Biochemist: The target is the DNA polymerase III delta subunit from Gammaproteobacteria, possibly just one domain of it: MSDQAAGLRAWQRQRESWPLLVLGEPRRGALESLLSSLNERSGRRWAPVTLAEAPRAAPGHALLWVESRPVDATLDYRWLKRMAVDVGPLPTLLHLESAAISQARLDNLSVAARRFLGVELSQDPASWLMP

The starting binder is a nanobody of 123 residues: EVQLLESGGGEVQPGGSLRLSCAASGFTVSSDAMSWYRQAPGKQREWVSVIYRSGNTWYAESVKGRFTISRDNAKNTLYLQMSSLRAEDTAVYYCVRYARDRRGGGAGFYPYWGQGTLVTVKP

Predicted starting complex, target first:
């Protein structure tokens, strides 16, 4: 691929990047791997943005990085609440740091998010893309 | 061609009312989530309100109870009814469409912005 052709493709990908609000504190390498996989499955490039950047980007989707051992039981809910206050309730994909995270914990979070924040949580990328 | 054309901005006294319109073409306003954002001079852009396909609405705390988002499917137009306006509501207001994009074999919503309409609430 020529230098000019590679530069044009990079510029096109940057222009077509889709803002994705990332909530939580992902490990850098793991987030990059997740985004690569999501990009392949969705056929588009997701550009991660922080809550501080989100009003400028107006993301239509969010991803919540769910930690195995959160600092306290309210951590995930507080991230979702900050989102709902700052940019409104977005369809939110849960990415679990560990498969050992209990379904009861996720179910409790989902009930609270829907009831109090209007936030729909999904563990399935297809449902998350099609709210 | 998809277009979002905001109108209805202007000058108003504190406590006054305005209705902003976002006329849509190239898509149906009821088929996509749509929102309003605003940007005051020298400030970061901020979210104001969203209406989803279901008709459910959500508001930023600073405007809750004073602003109402709605749409008229017959006119293909999104509205923001603003009342009890304050000086801090002075901003350029943008409508945003979260368009479903099927390119690349996936689904998802991409934000498309209108050009904005200026609301000035005199001090």
């Amino acid at each position: 691929m020529s230098d000019q052709a590679a530069g044009l493709r990079a510029w096109q990908r940057q222009r077509e990047s889709w803002p994705l609000l990332v909530l939580g504190e992902p490990r850098r390498g793991a987030l990059e791997s997740l985004l690569s996989s999501l990009n392949e499955r969705s056929g588009r490039r997701w550009a991660p943005v922080t809550l501080a950047e989100a009003p400028r980007a107006a993301p239509g989707h969010a991803l919540l990085w769910v930690e195995s051992r959160p600092v306290d039981a309210t951590l995930d809910y507080r991230w979702l609440k900050r989102m709902a206050v700052d940019v409104g309730p977005l369809p939110t994909l849960l990415h679990l740091e560990s498969a050992a995270i209990s379904q009861a914990r996720l179910d409790n979070l989902s009930v609270a998010a829907r009831r109090f924040l209007g936030v729909e949580l999904s563990q399935d990328p297809a449902s998350w893309l099609m709210p | 061609e998809v277009q979002l054309l905001e109108s209805g901005g202007g000058e108003v006294q504190p406590g006054g009312s305005l209705r902003l319109s976002c006329a849509a073409s190239g898509f149906t306003v009821s088929s996509d989530a749509m929102s309003w954002y605003r940007q005051a001079p020298g400030k970061q852009r901020e979210w104001v309100s969203v209406i989803y396909r279901s008709g459910n609405t959500w508001y930023a705390e600073s405007v809750k109870g004073r602003f109402t988002i709605s749409r008229d499917n017959a006119k293909n137009t999104l509205y923001l009814q603003m009342s009890s306006l304050r000086a801090e509501d002075t901003a350029v207001y943008y409508c945003v469409r979260y368009a479903r994009d099927r390119r690349g074999g996936g689904a998802g919503f991409y934000p498309y912005w209108g050009q904005g309409t200026l609301v000035t609430v005199k001090p």

How does it sit on the target?

Structural biologist: Every structure and binding outcome here is computed, not measured. Numbering runs sequentially along each chain, with no antibody scheme. The binder's framework residues Y37, R45 and W113 cover target P55 to A58, while framework W47 lies against target D86 to G88. CDR2 meets target P89, and CDR3 spreads over target W18, P19, R44, A58, G60, H61 and the C-terminus. Each step alters the parent, meaning the best design so far.

Biochemist: Does G to H at position 108 diminish binding?

Structural biologist: Yes, predicted binding is diminished. This CDR3 glycine only grazes target W18, R44, H61 and L129, and the variant cannot be placed reliably. The loop may need glycine's small size or backbone freedom.

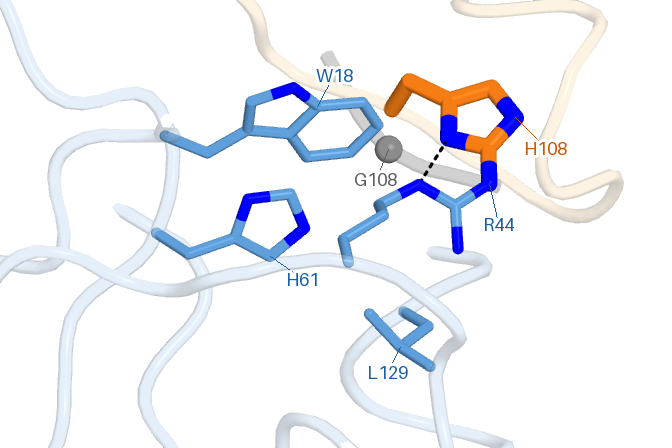
G to H at position 108, with the old residue gray, the new one orange, and target W18, R44, H61 and L129 blue. Here and below, any dashes link polar atoms that lie close in one sampled model; the description keeps to bonds found in a majority of the models.

Biochemist: Does Y to W at position 110 make the binder less effective?

Structural biologist: Yes, far less effective in the prediction. The CDR3 tyrosine rests against target W18 and P19, whereas tryptophan yields no dependable complex. Its larger ring may not fit there.

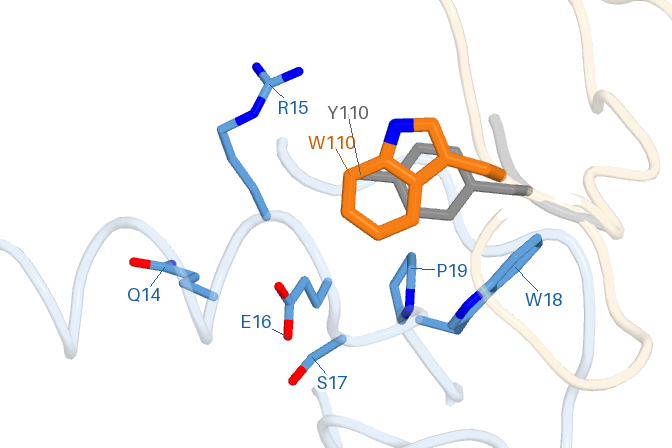
Y to W at position 110, beside target Q14 through P19.

Biochemist: Summarise the consequence of P to A at position 111.

Structural biologist: Greatly reduced predicted binding. The CDR3 proline nestles against target P19 and A58; with alanine, the binder's placement is uncertain. Proline probably supplies both nonpolar contact and a restrained loop shape.

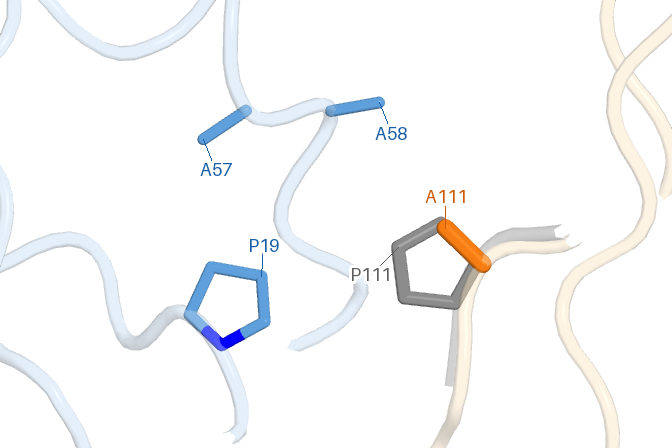
P to A at position 111, overlaid on the parent's pose, with target P19, A57 and A58.

Biochemist: Is Y to I at position 98 an improvement or a regression?

Structural biologist: A large predicted regression. This tyrosine, early in CDR3, lies on target A58 and G60, and isoleucine gives no convincing arrangement. A shorter, branched side chain may cover these small residues less well than a flat ring.

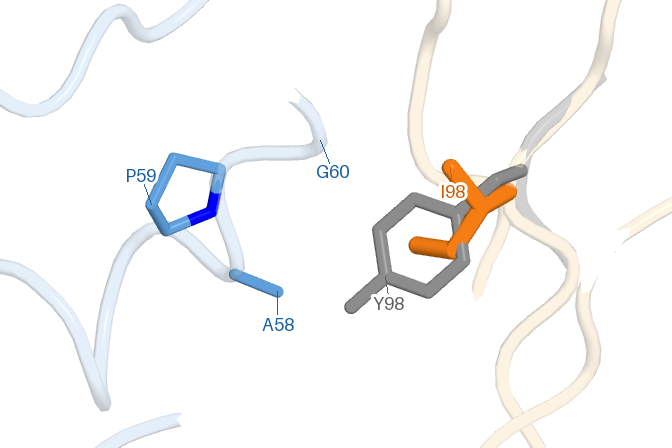
Y to I at position 98, overlaid on the parent's pose, with target A58, P59 and G60.

Biochemist: Is W to D at position 58 favourable or unfavourable?

Structural biologist: Strongly unfavourable, as modelled. The CDR2 tryptophan covers target P89, L117 and G118, while the variant finds no clear seat. A small, charged aspartate is presumably a poor partner for that nonpolar patch.

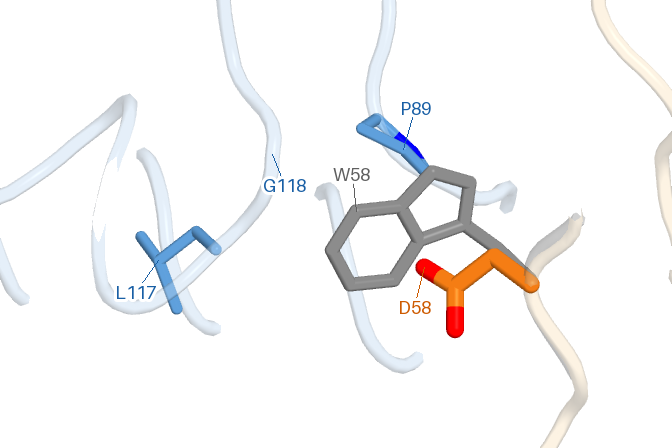
W to D at position 58, overlaid on the parent's pose, with target P89, L117 and G118.

Biochemist: Does Y to F at position 52 tend to improve or spoil binding?

Structural biologist: It is predicted to spoil it. This CDR2 tyrosine leans on target P89 and hydrogen-bonds to its backbone. Phenylalanine keeps the ring but lacks the hydroxyl, and the complex becomes uncertain, suggesting that the bond matters.

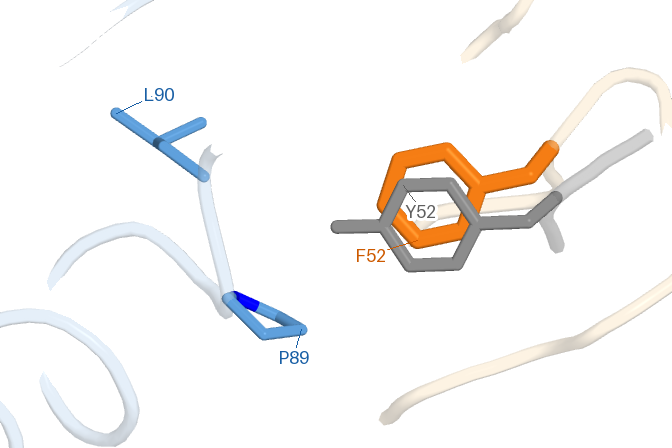
Y to F at position 52, beside target P89 and L90.

Biochemist: Is binding diminished by D to Y at position 101?

Structural biologist: Yes, computed binding falls sharply. The CDR3 aspartate contacts target W18, and its backbone hydrogen-bonds to target R44. Tyrosine leaves no trustworthy placement; its bulk, or the loss of negative charge near the arginine, could be responsible.

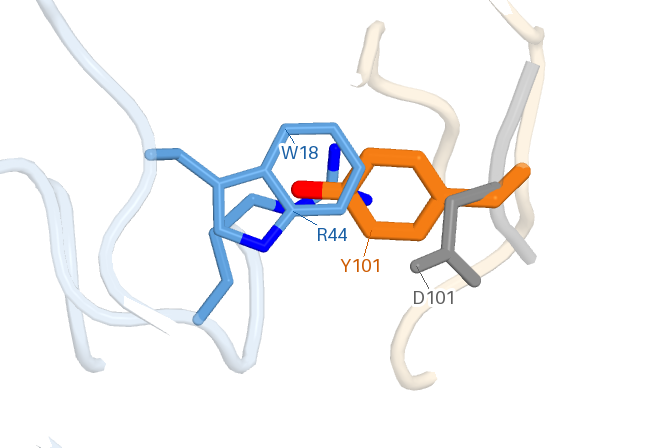
D to Y at position 101, overlaid on the parent's pose, with target W18 and R44.

Biochemist: Does F to H at position 109 render the binder less effective?

Structural biologist: No, it is predicted to be far more effective, and this variant becomes the parent. The CDR3 phenylalanine lies against target H61 and P131. With histidine the binder shifts, the new residue only brushes target W11 and R15, and binder D101 loses its contacts with target W18 and R44. These contacts do not explain the gain.

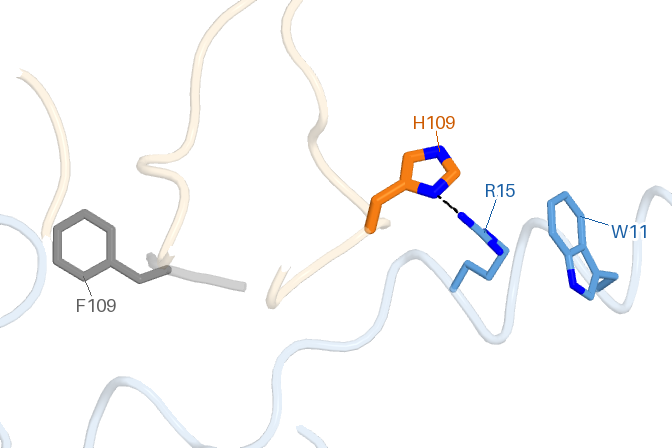
F to H at position 109, with the earlier binder overlaid on the variant's pose, near target W11 and R15.

Biochemist: What is the consequence of R to I at position 53?

Structural biologist: Much weaker predicted binding. This CDR2 arginine merely skims target M130 and P131, yet isoleucine leaves the binding mode unresolved. Such light contact hardly accounts for the loss; a branched, hydrophobic residue may disturb the loop.

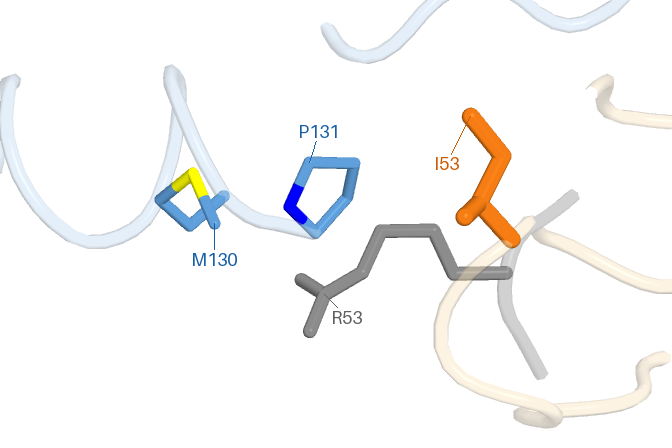
R to I at position 53, beside target M130 and P131.

Biochemist: Is W to R at position 58 an improvement or a regression over the parent?

Structural biologist: A large regression, by prediction. Tryptophan's packing against target P89, L117 and G118 gives way to an ill-defined complex. Both charges now fare badly here, consistent with a patch that prefers an uncharged ring.

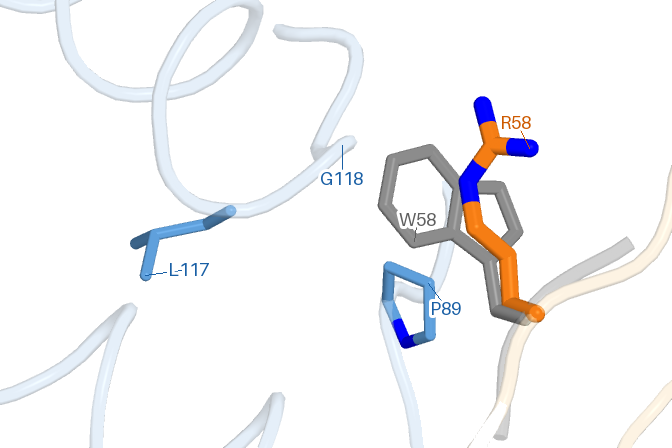
W to R at position 58, beside target P89, L117 and G118.

Biochemist: State whether Y to W at position 98 is favourable.

Structural biologist: It is computed to be highly unfavourable. In this parent the tyrosine covers target P59 and G60, and the variant has no reliable orientation. Together with the isoleucine step, that suggests a need for tyrosine's particular shape or its hydroxyl.

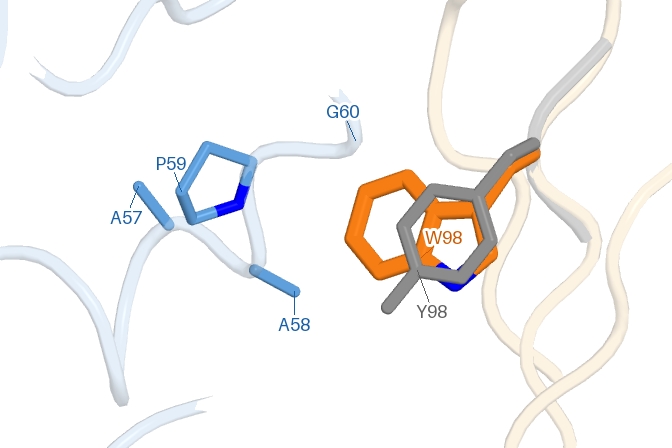
Y to W at position 98, overlaid on the parent's pose, with target A57 through G60.

Biochemist: Would Y to V at position 52 improve or spoil binding?

Structural biologist: It is expected to spoil it badly. Here the tyrosine hydrogen-bonds to the backbone of target P89 and rests on target P131. Valine, which gives no credible complex, has neither hydroxyl nor ring and probably cannot bridge the gap.

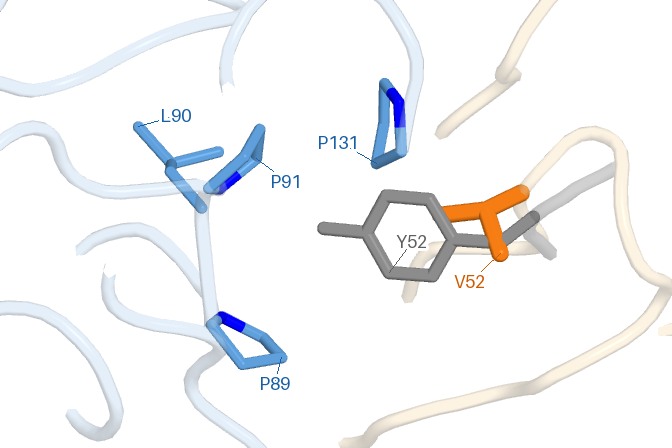
Y to V at position 52, beside target P89, L90, P91 and P131.

Biochemist: Does Y to E at position 110 diminish binding?

Structural biologist: Yes, severely in the prediction. The tyrosine contacts target W18, P19 and G60 and hydrogen-bonds to the G60 backbone, whereas glutamate only grazes target Q14 and R15. Binder Y98 gains contact with target A58, and binder A99 with target W18, but these apparently cannot replace the ring.

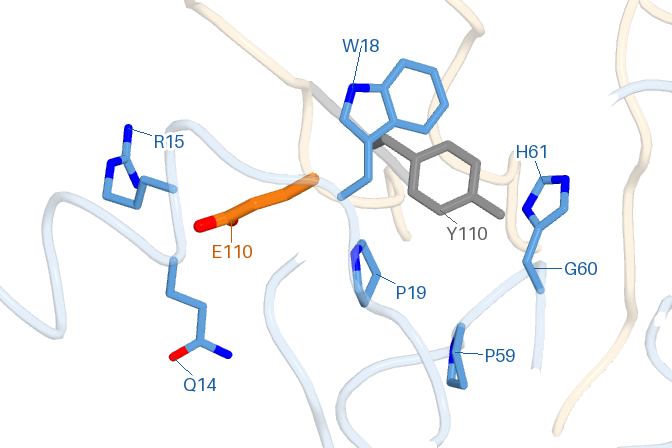
Y to E at position 110, among target Q14, R15, W18, P19 and G60.

Biochemist: Does W to Y at position 58 make the binder less effective?

Structural biologist: No, more effective as modelled, and the substitution is carried forward. Tyrosine keeps the contacts with target P89 and G118 but gives up L117, while binder W47 gains contact with target D86. The smaller ring may let the neighbouring framework settle closer.

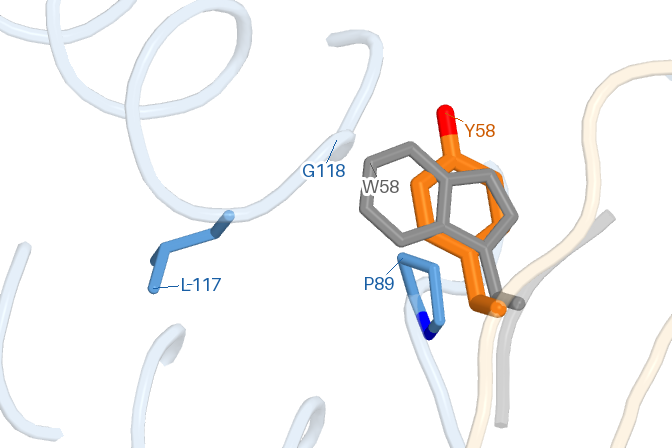
W to Y at position 58, beside target P89, L117 and G118.

Biochemist: Summarise the effect of A to H at position 33.

Structural biologist: Enhanced predicted binding, making this the new parent. The CDR1 alanine has no consistent target contact, but histidine reaches the backbone of target P131 with a hydrogen bond. The binder also shifts: its R45 meets target P55, and its D101 touches target W18 and forms a salt bridge with target R44. In exchange, binder R100 loses its hydrogen bond to target R44, and binder R102 releases target S17 and W18. The benefit could come from the new bond, the rearrangement or both.

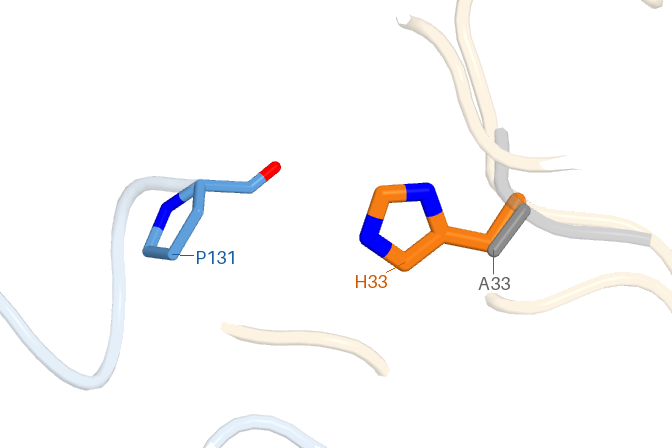
A to H at position 33, beside target P131.

Biochemist: Is Y to M at position 58 an improvement or a regression?

Structural biologist: A large computed regression. Methionine retains contact with target P89 but loses G118. Target R44 also trades its salt bridge with binder D101 and its bond to binder A107 for hydrogen bonds to the binder's backbone at D101, R103 and G106. Hydrophobicity alone seems insufficient at position 58; a flat aromatic face probably matters.

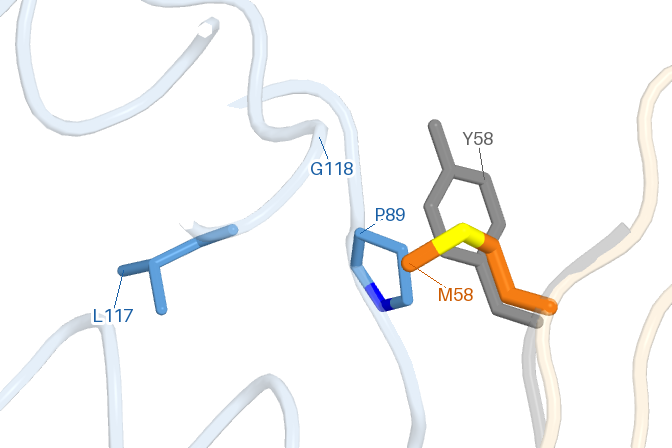
Y to M at position 58, beside target P89, L117 and G118.

Biochemist: Is R to S at position 53 favourable or unfavourable?

Structural biologist: Neither; it looks neutral in the prediction, so the parent keeps arginine. Serine gives up the faint contact with target M130 and P131 at no evident cost. The isoleucine result therefore probably reflects what isoleucine introduces more than the absence of arginine.

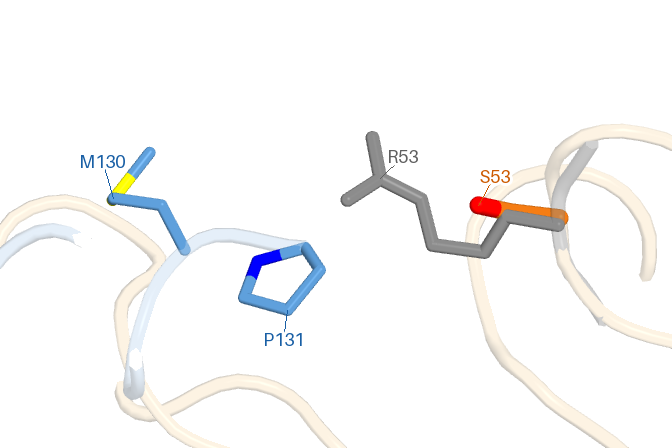
R to S at position 53, beside target M130 and P131.

Biochemist: Does H to F at position 109 tend to improve or spoil binding?

Structural biologist: It is predicted to spoil it, so histidine stays. In this parent, binder H109 lies against target H61, bonds to it through its own backbone, and hydrogen-bonds to the backbone of target P131. Phenylalanine touches both residues but makes neither bond, although binder A107 gains contact with target M130. The site seems to reward a ring that can also hydrogen-bond.

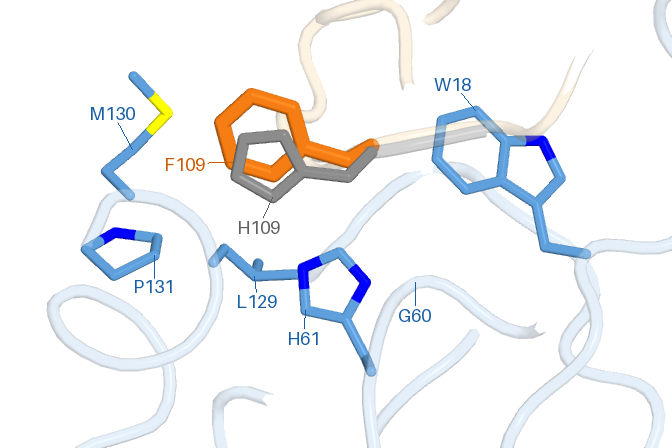
H to F at position 109, among target W18, H61, M130 and P131.

Biochemist: Which design comes out best overall?

Structural biologist: The one combining A to H at position 33, W to Y at position 58 and F to H at position 109: EVQLLESGGGEVQPGGSLRLSCAASGFTVSSDHMSWYRQAPGKQREWVSVIYRSGNTYYAESVKGRFTISRDNAKNTLYLQMSSLRAEDTAVYYCVRYARDRRGGGAGHYPYWGQGTLVTVKP

Its predicted binding is far better than that of the starting design, and its interface is modelled with confidence.

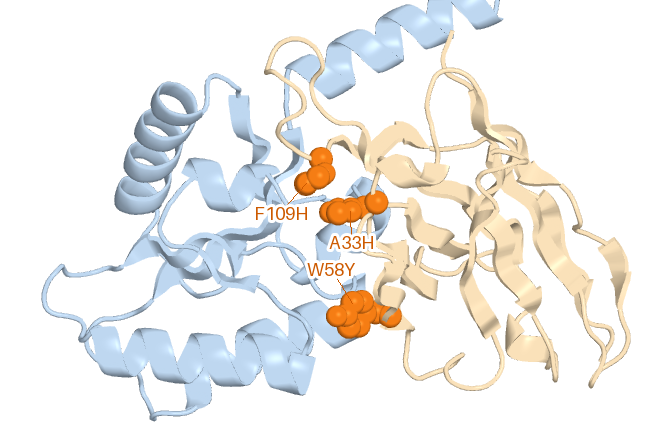
The whole final complex, with the target pale blue, the binder pale orange and the side chains that differ from the start as orange spheres.

Biochemist: What does this target want from a binder?

Structural biologist: The predictions favour rings of the appropriate size, often paired with hydrogen bonds to the target's backbone. Around target P89, that means tyrosine at binder position 52 and an aromatic residue at 58, preferably tyrosine. At target P131, it means histidines at binder positions 33 and 109.

In CDR3, they favour Y98 over target A58 and G60, Y110 against target Q14, R15, W18 and P19, and P111 on target P19 and A58. Binder D101 complements target R44, and binder G108 makes a backbone hydrogen bond with target L129. Framework Y37, R45, W47 and W113 add packing, though no step tests them.

The predictions argue against charged residues or methionine at binder position 58, tryptophan at 98 or 110, and losing the ring at 52, 98, 110 or 111. They also discourage bulky rings at 101 and 108. Even peripheral position 53 needs care: polar arginine or serine is tolerated, but isoleucine is best avoided.